# Side-chain recognition between a minibinder and a bacterial response regulator

The target is a response regulator transcription factor from the Bacteroidota/Chlorobiota group. The site considered here includes an exposed helix, a cluster of aspartates and the loops beside them. The binder is a 65-residue miniprotein with two helices.

Target sequence: MEDNLIKVIVADDHTLVRDGIAEMVTAIGKYEVLAKVSNGKEAFEYAELLNPDIVLMDVDMPVMNGLEATQRIKSQLKGVKVVVLTMHGDPALIKRMMEIGAEGFLLKNSDREEFIDALDRVSHGKTYFSSDAAQAVISGKHVTPGNFTVGTDSILASTLSEREIEILRLVAEGFSNKEIGEKLFISHRTVDTHRTNLMKKLEIHNTAGLVRFALNNGLTQS

Starting binder sequence: SKRRLEWILRLLKEERERLARKIERLEREGLHTGEALHAHFIAKRDLPKVEWFIRVLKAILEEMQ

In silico complex, binder last:
């Protein structure tokens, strides 16, 4: 009689960490890793195909892809649970993931016992939010939204239009206004206007800051 | 298996050193191009992730002894 193993998909764009997480989850002995994927699109597609019990969603890959994938999984794949992994304890991100219905939120500053406990609790139909994550959400209800750089950046990134994202991506890849204009079939003056509006919207004051914003939010490669 | 985890731990320790040297080199040379900025951002993002997972794997391997 075979054990009825809990089926897991691991999503992380860093190959060694992803492979290591998958081996660690397997070594616990209660889980079977059905797939290892590198982005949110693959995470949703494989979850739809393989119907896992849990998706471990590393949102240190492009945050917008992880948010979109989690939202699609929770809205369309009712039996699939999502545990978010991240280096960043941004209250706005945590609150957004909770609103979408993610069952777990785990900071990558957690130790081994917390990681194992999170999976165990979620596998039994409960939720797990680290005490740091819960505290950040509680204080965030009564605190000015601009206090966390990474999380504030993620919310601001979600407000960008498709055109703004296109321009930001090309800026982060090192293209000049002329080159961006050629690629998007607009004048370099129009590009400069978009960059100025981007900087104002994002409260960023120079090109290096804009590049860092794009990279921090995973906007440099689609 | 324990052997696979030990192998992955060795690879992660090598990756940690690679990322650290890459960060040091890029900062020494300056961040004057989009390519240099991109590479620096990725390395700075990945290094803490690798360091975190090294800590987790070490703890797991110690328990498996």
């Amino acid at each position: 009689m075979e054990d009825n193993l809990i089926k897991v998909i691991v999503a992380d764009d860093h190959t060694l960490v992803r492979d290591g997480i998958a081996e660690m989850v397997t070594a616990i002995g209660k889980y079977e890793v059905l797939a290892k994927v590198s982005n949110g699109k693959e995470a949703f597609e494989y979850a739809e195909l393989l119907n896992p019990d849990i998706v471990l969603m590393d949102v240190d890959m492009p945050v917008m892809n992880g948010l979109e994938a989690t939202q699609r999984i929770k809205s369309q794949l009712k039996g699939v649970k999502v545990v978010v992994l991240t280096m960043h304890g941004d209250p706005a991100l945590i609150k957004r993931m909770m609103e979408i219905g993610a069952e777990g939120f785990l900071l990558k500053n957690s130790d081994r016992e917390e990681f194992i406990d999170a999976l165990d609790r979620v596998s039994h139909g409960k939720t797990y939010f680290s005490s740091d994550a819960a505290q950040a959400v509680i204080s965030g209800k009564h605190v000015t939204p601009g206090n966390f750089t990474v999380g504030t950046d993620s919310i601001l990134a979600s407000t960008l239009s498709e055109r703004e994202i296109e321009i930001l991506r090309l800026v982060a890849e090192g293209f000049s206004n002329k080159e961006i204009g050629e690629k998007l079939f607009i004048s370099h003056r129009t590009v400069d206007t978009h960059r100025t509006n981007l900087m104002k919207k994002l409260e960023i004051h120079n090109t290096a800051g804009l590049v860092r914003f794009a990279l921090n939010n995973g906007l440099t490669q689609s | 298996s324990k052997r696979r985890l030990e192998w992955i731990l060795r690879l992660l320790k090598e990756e940690r050193e690679r990322l650290a040297r890459k960060i040091e080199r890029l900062e020494r040379e300056g961040l004057h191009t989009g390519e240099a900025l991109h590479a620096h951002f990725i390395a700075k993002r990945d290094l803490p992730k690798v360091e975190w997972f090294i800590r987790v794997l070490k703890a797991i391997l110690e328990e498996m002894q």

All complexes described here are computed models, and the outcomes are predictions drawn from them, not measurements. Each variant is compared with the parent sequence, meaning the best design up to that point. Mutations are always in the binder.

## 1. Trp52Gln

Trp52, in the binder's second helix, lies against target Lys108 and Asn109 and hydrogen-bonds to the backbone of Lys108 and Ser110. With glutamine in its place, the modelled interaction gets weaker, and tryptophan stays.

The variant cannot be placed reliably on the target, so its contacts are unknown. Glutamine can form hydrogen bonds, but it probably cannot replace the broad, rigid surface that the indole ring offers this loop.

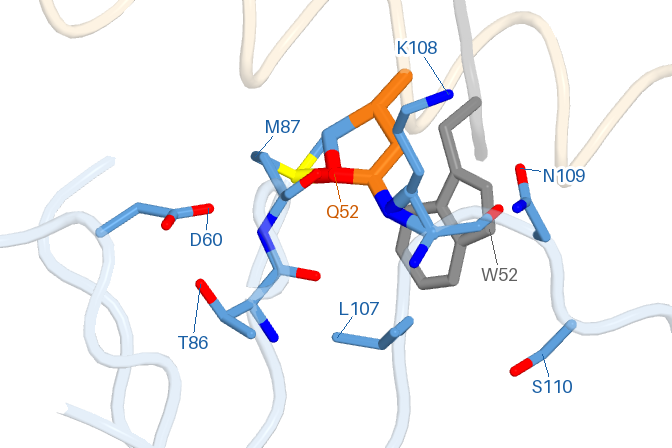
Trp52Gln, with the old side chain in gray, the new one in orange and target residues, including Met87, Lys108, Asn109 and Ser110, in blue. Here and below, any dashes link polar atoms that lie close in one sampled model; only those that persist from model to model count as bonds in the text.

## 2. Ala59Gly

Near the end of the second helix, binder Ala59 touches target Arg112. Removing its methyl group strengthens the modelled interaction, and Gly59 enters the parent sequence.

The glycine backbone now hydrogen-bonds to Arg112. Elsewhere, binder Leu5 reaches target Met24, binder Trp52 reaches target Phe115, and the backbone of binder Ser1 bonds to target Glu23. Glycine usually costs helix stability, but here it may repay that cost by allowing a closer approach.

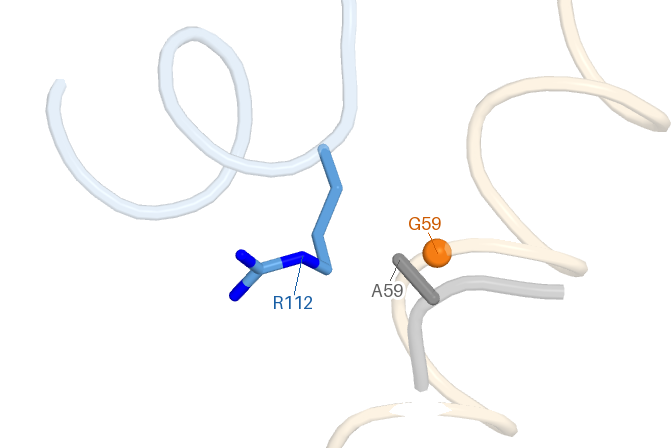
Ala59Gly beside target Arg112.

## 3. Glu15Asp

Glu15, in the binder's first helix, hydrogen-bonds to target His14 and rests against both His14 and Leu16. Shortening it to aspartate gives a weaker modelled interaction, so the parent sequence stands.

Asp15 keeps the hydrogen bond and the Leu16 contact but loses the packing with His14. A bond from binder Arg55 to the backbone of target Asn109 also disappears. Since the charge is unchanged, glutamate's advantage is probably its reach.

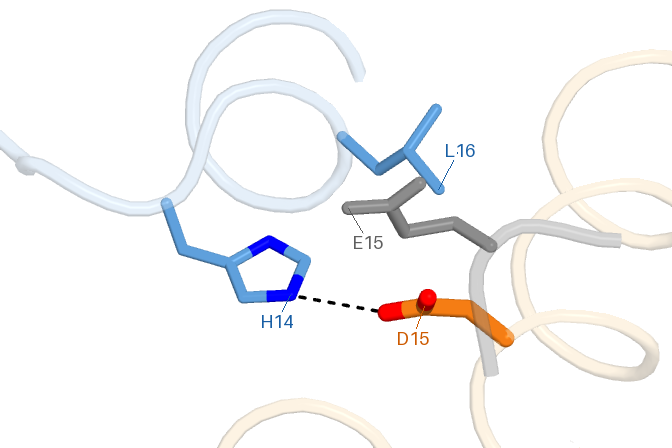
Glu15Asp with target His14 and Leu16.

## 4. Arg4His

Binder Arg4, early in the first helix, lies along target Glu23 and forms a salt bridge with it. The modelled interaction weakens with histidine, and the mutation is dropped.

His4 only grazes Glu23, which also loses its bond to binder Ser1. Shorter than arginine and mostly uncharged at neutral pH, histidine seems a poor partner for this carboxylate.

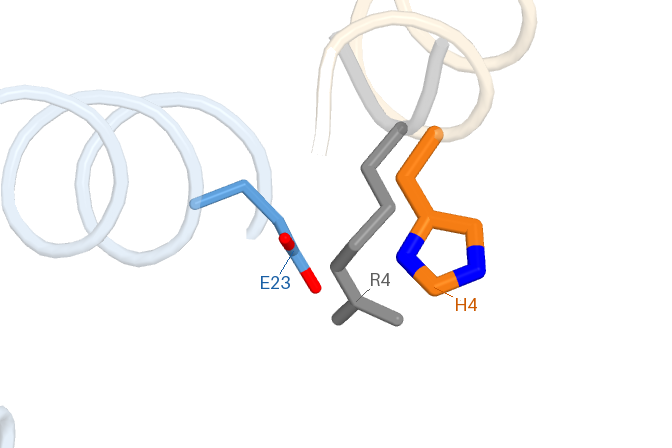
Arg4His next to target Glu23.

## 5. Thr33Ile/Glu35Arg/Arg55Phe

Thr33 in the binder's connecting loop and Glu35 in its second helix have no lasting target contacts, while binder Arg55 hydrogen-bonds to the backbone of target Asn109. Changing all three leaves the modelled interaction about the same, and none is carried forward.

Ile33 and Arg35 find no steady partner. Phe55 trades the hydrogen bond for contact with target Asp111, and binder Val56 meets target Arg112. These positions may be tolerant, although opposing effects could also cancel.

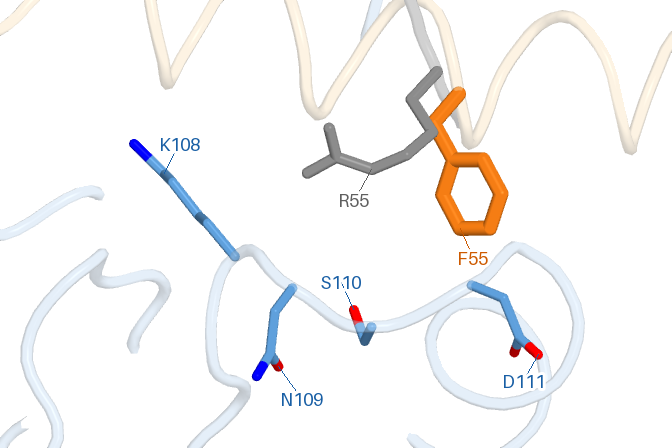
Arg55Phe beside target Lys108, Asn109, Ser110 and Asp111.

## 6. Leu5Tyr

Leu5, in the binder's first helix, sits against target Glu23 and Met24. Tyrosine makes the modelled interaction weaker, and leucine is retained.

Tyr5 touches Glu23 but not Met24. The losses spread to the binder's other helix, where Lys49 leaves target Val17 and Trp52 leaves target Phe115. The larger ring probably disturbs the way both helices sit on the site.

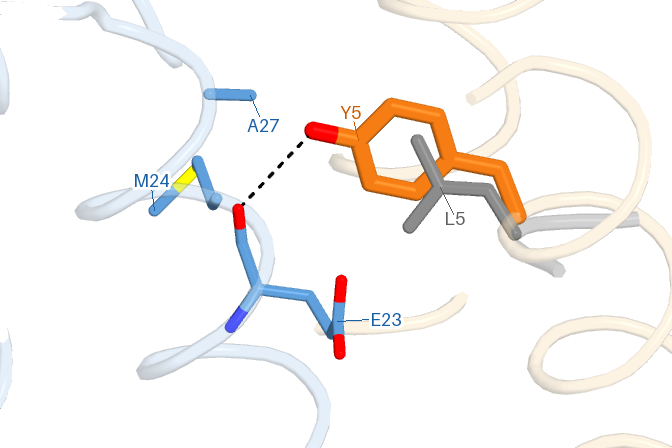
Leu5Tyr near target Glu23, Met24 and Ala27, with the parent binder superimposed on the variant's pose.

## 7. Ile8Tyr

One turn further along, binder Ile8 contacts Gly20 and Glu23 on the target helix. With tyrosine here the modelled interaction gets stronger, and this variant becomes the parent sequence.

Tyr8 keeps both contacts and extends to target Leu16 and Asp19. Because Gly20 has no side chain, it plausibly leaves a shallow hollow that a flat ring can cover. The gain comes despite the loss of hydrogen bonds from binder Ser1 and Arg55.

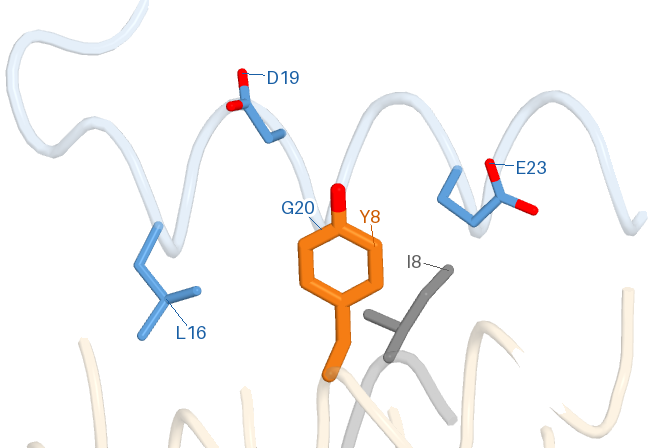
Ile8Tyr with target Leu16, Asp19, Gly20 and Glu23.

## 8. Arg4His/Leu37Phe/Phe41Ile

Binder Arg4 pairs with target Glu23. In the binder's second helix, Leu37 touches target Ala208 and Val211, and Phe41 touches target Arg212, Leu215 and Asn216. Together the mutations make the modelled interaction much weaker, and all are discarded.

The binder shifts position, His4 hardly reaches Glu23, and neither Phe37 nor Ile41 holds a steady contact. Arg4His was already unfavorable alone. Losing the patch near the target's C-terminus probably adds to the damage, but the two other mutations cannot be judged separately.

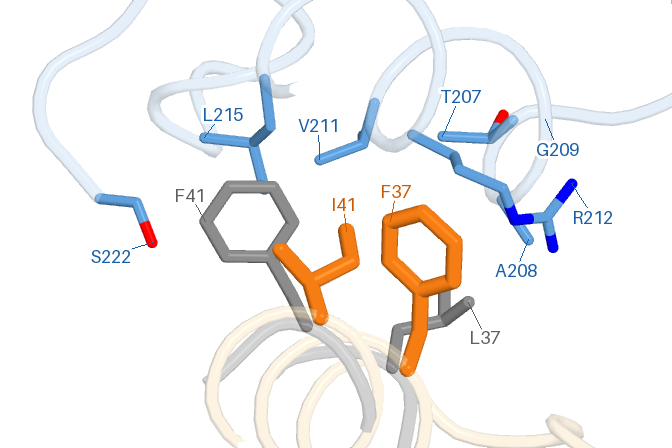
Leu37Phe/Phe41Ile near target Ala208, Val211, Arg212 and Leu215, with the parent binder superimposed on the variant's pose.

## 9. Gly59Asp

Binder Gly59 hydrogen-bonds through its backbone to target Arg112. Introducing aspartate weakens the modelled interaction greatly, so glycine remains.

Asp59 touches Arg112 but forms no salt bridge, and the backbone bond is gone. Nearby, binder Val56 and Ile60 lose contact with target Asp111 and Ile116, respectively. Glycine outperforms both alanine and aspartate, which suggests that space matters more here than complementary charge.

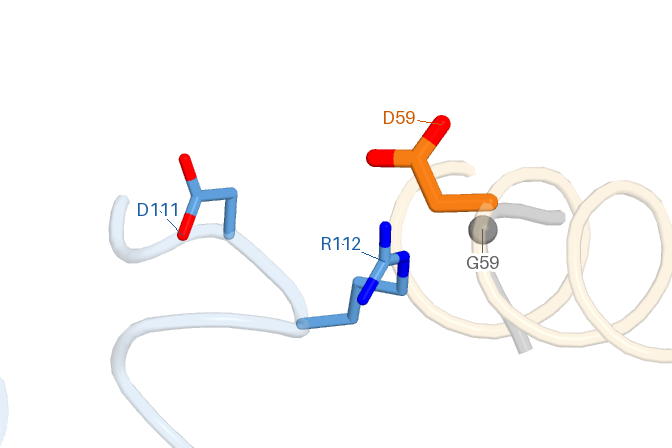
Gly59Asp beside target Asp111 and Arg112.

## 10. Leu11Lys

Leu11, in the binder's first helix, makes a nonpolar contact with target Leu16. The lysine variant has a stronger modelled interaction and takes over as the parent sequence.

Lys11 preserves the contact, presumably through its methylene groups, and the bond from binder Ser1 to target Glu23 returns. A positive charge may suit the acidic residues of the target helix, but no new salt bridge appears, and the contacts do not fully explain the gain.

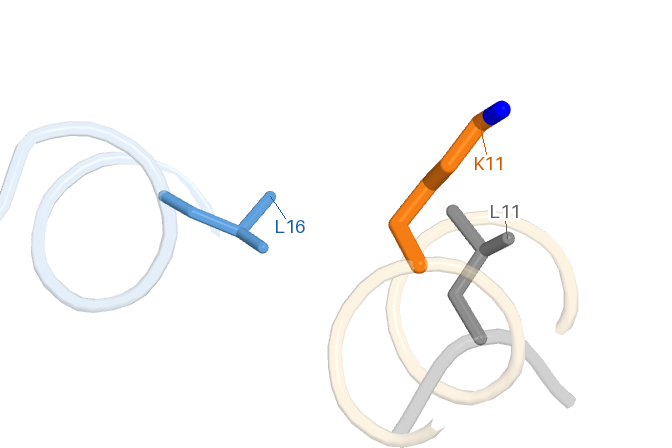
Leu11Lys next to target Leu16.

## 11. Tyr8Ile/Trp52Gln/Glu63Trp

Binder Tyr8 covers the target helix around Gly20. Binder Trp52 contacts target Ile21, Lys108, Asn109 and Phe115 and hydrogen-bonds to Ser110, while Glu63, near the binder's C-terminus, touches target Arg112. The modelled interaction is far weaker after this triple mutation, and the parent sequence is kept.

No dependable binding arrangement emerges. Ile8 and Gln52 each fared worse than the aromatic residue in earlier comparisons, so removing both rings is a likely cause. The contribution of Trp63 is unknown.

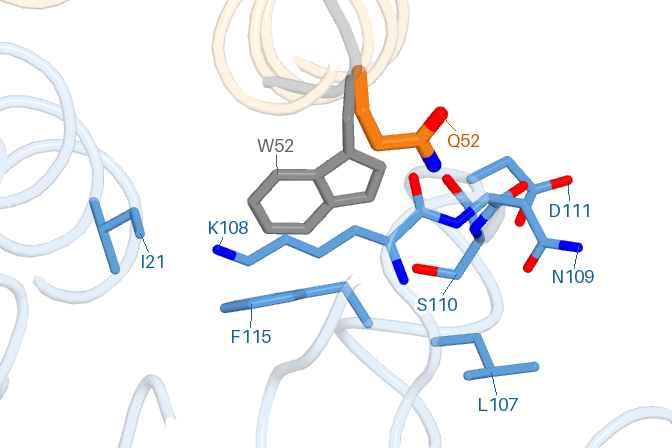
Trp52Gln among target Ile21, Lys108, Asn109, Ser110 and Phe115, with the variant superimposed on the parent's pose.

## 12. Arg45Tyr

From the middle of the second helix, binder Arg45 forms a salt bridge with target Asp13 and a hydrogen bond to the backbone of target Asp60. Tyrosine yields a weaker modelled interaction and is not adopted.

Tyr45 rests against target Asp60 and Ser154 but makes neither polar link. New packing, here and at binder Leu12 and Ile42, apparently cannot make up for removing a positive charge from the aspartate cluster.

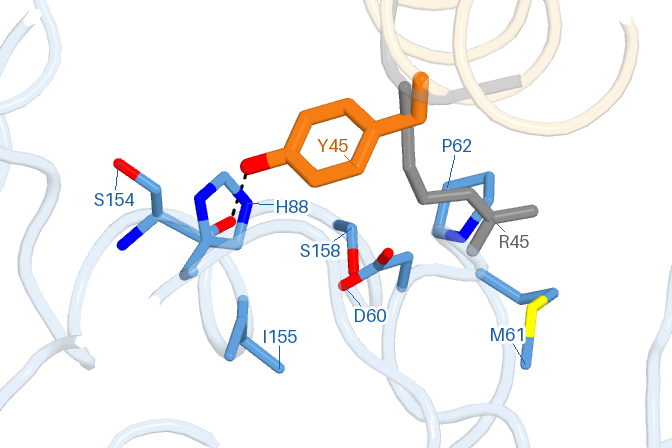
Arg45Tyr with target residues including Asp60, Pro62 and Ser154.

## 13. Glu35Arg

In the current parent sequence, binder Glu35 lies near another negative charge, target Glu162. Reversing the binder's charge leaves the modelled interaction essentially unchanged, and the variant is set aside.

The like-charge pairing disappears, but Arg35 gains no stable contact, and binder Ser1 loses its bond to target Glu23. Any repulsion between the glutamates may be too mild to matter much.

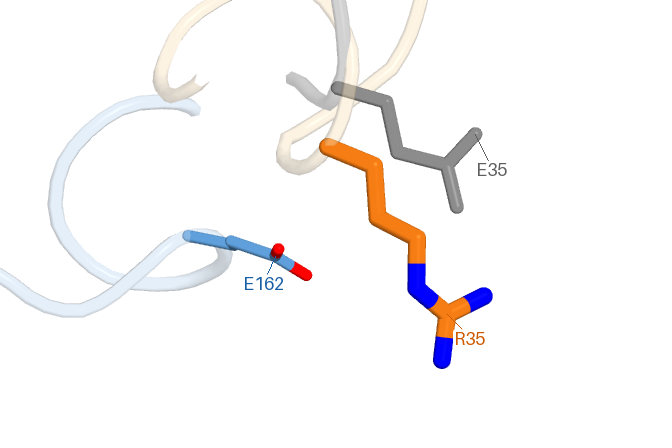
Glu35Arg near target Glu162.

## 14. Thr33His

Thr33, in the binder's loop, has no persistent contact with the target. With histidine the modelled interaction is about as strong as before, so threonine stays.

His33 likewise finds no regular partner. Together with the earlier isoleucine variant, this suggests that the position contributes little to recognition.

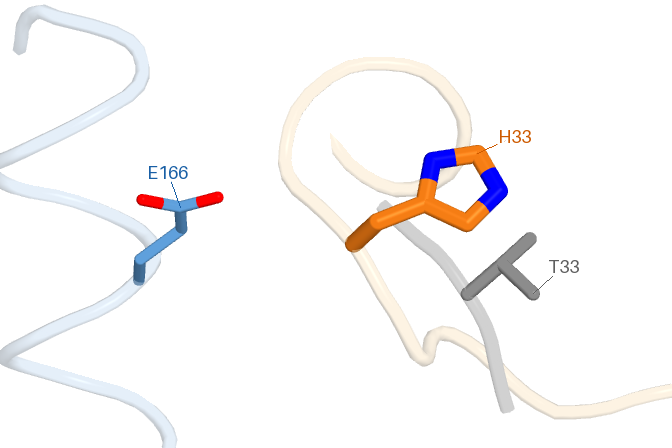
Thr33His near target Glu166.

## 15. Glu35Arg/Ile60Val/Leu61Ile

All three positions belong to the binder's second helix. Glu35 is close to target Glu162, Ile60 touches target Met24, Arg112 and Ile116, and Leu61 has no steady partner. In combination the mutations strengthen the modelled interaction, and all pass into the parent sequence.

Arg35 now lies against Glu162, Val60 keeps Met24 and Arg112 but releases Ile116, and Ile61 stays out of the interface. Binder Val56 gains target Phe115, and binder Leu57 gains target Met24. Since Glu35Arg alone made little difference, the helix end may be settling more snugly, but no single mutation can be credited.

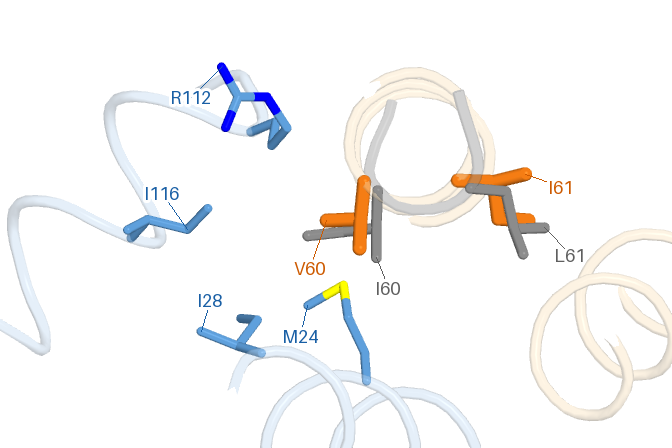
Ile60Val/Leu61Ile with target Met24, Ile28, Arg112 and Ile116.

## 16. Phe53Ile

Binder Phe53, in the second helix, covers a nonpolar patch formed by target Val17, Gly20, Ile21 and Met24. The modelled interaction gets weaker with isoleucine, and phenylalanine is kept.

Ile53 retains these contacts except for Gly20. Binder Tyr8 also loses Gly20, and binder Leu5 loses Met24. The phenyl ring probably both fills the patch and supports the neighboring side chains of the first helix.

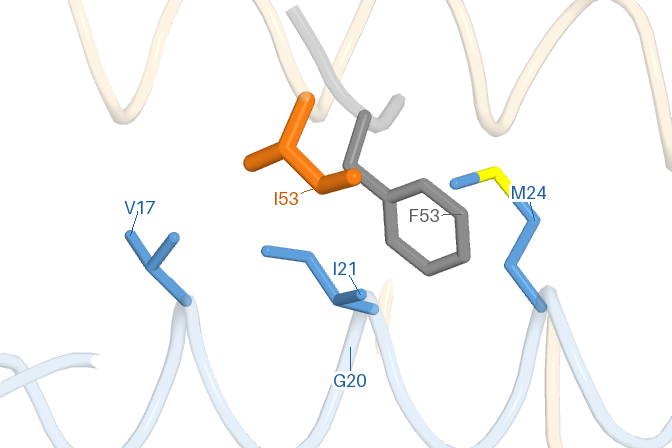
Phe53Ile against target Val17, Gly20, Ile21 and Met24.

## 17. Trp52Thr

Binder Trp52 spans target Ile21, Lys108, Asn109 and Phe115 and hydrogen-bonds to both the backbone and the side chain of Ser110. Threonine leaves the modelled interaction much weaker, and the parent sequence is unchanged.

Thr52 reaches only Lys108, touching it and bonding to its backbone. As with glutamine, hydrogen-bonding ability seems insufficient without a large ring to connect the loop with the nonpolar residues beside it.

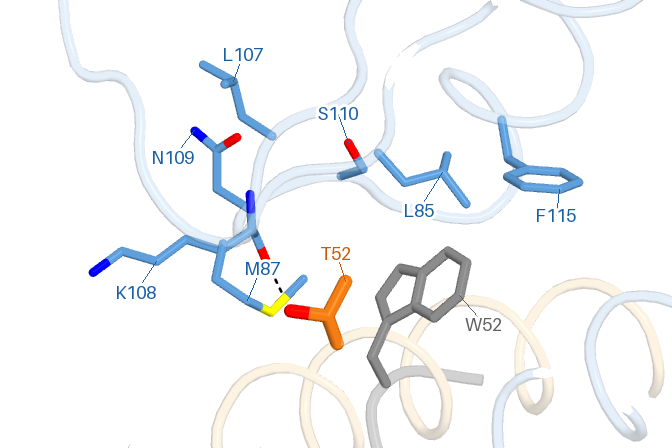
Trp52Thr with target residues including Lys108, Asn109, Ser110 and Phe115.

## What the predictions favor

The best design is variant 15, which differs from the start by Ile8Tyr/Leu11Lys/Glu35Arg/Ala59Gly/Ile60Val/Leu61Ile. Its modelled interaction is far stronger than that of the starting binder, and its interface is predicted with confidence.

Final binder sequence: SKRRLEWYLRKLKEERERLARKIERLEREGLHTGRALHAHFIAKRDLPKVEWFIRVLKGVIEEMQ

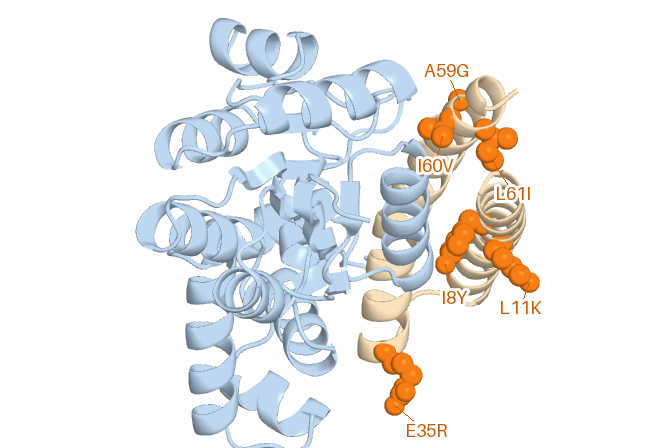
The whole final complex, with the target in pale blue, the binder in pale orange and side chains that differ from the start as orange spheres.

The predictions favor an interface built around aromatic binder residues: Tyr8 and Phe53 over target Gly20 and its neighbors, and Trp52 between the target's Lys108–Ser110 loop and its Ile21 and Phe115. Around these, long charged side chains are preferred. Binder Arg4 pairs with target Glu23, Arg45 with target Asp13, and Glu15 with target His14, while lysine does better than leucine at binder position 11. Binder Lys49 forms salt bridges with target Asp12, Asp13 and Asp58, although no variant tests it.

Near target Arg112, the models prefer glycine at binder position 59. Binder Arg35, Val60 and Ile61 are supported only as a group, as is retaining Leu37 and Phe41, and loop position 33 appears tolerant. The predictions argue most strongly against a smaller polar residue at binder position 52 or aspartate at 59. They also disfavor tyrosine at 5 or 45, isoleucine at 53, and shorter side chains at 4 and 15.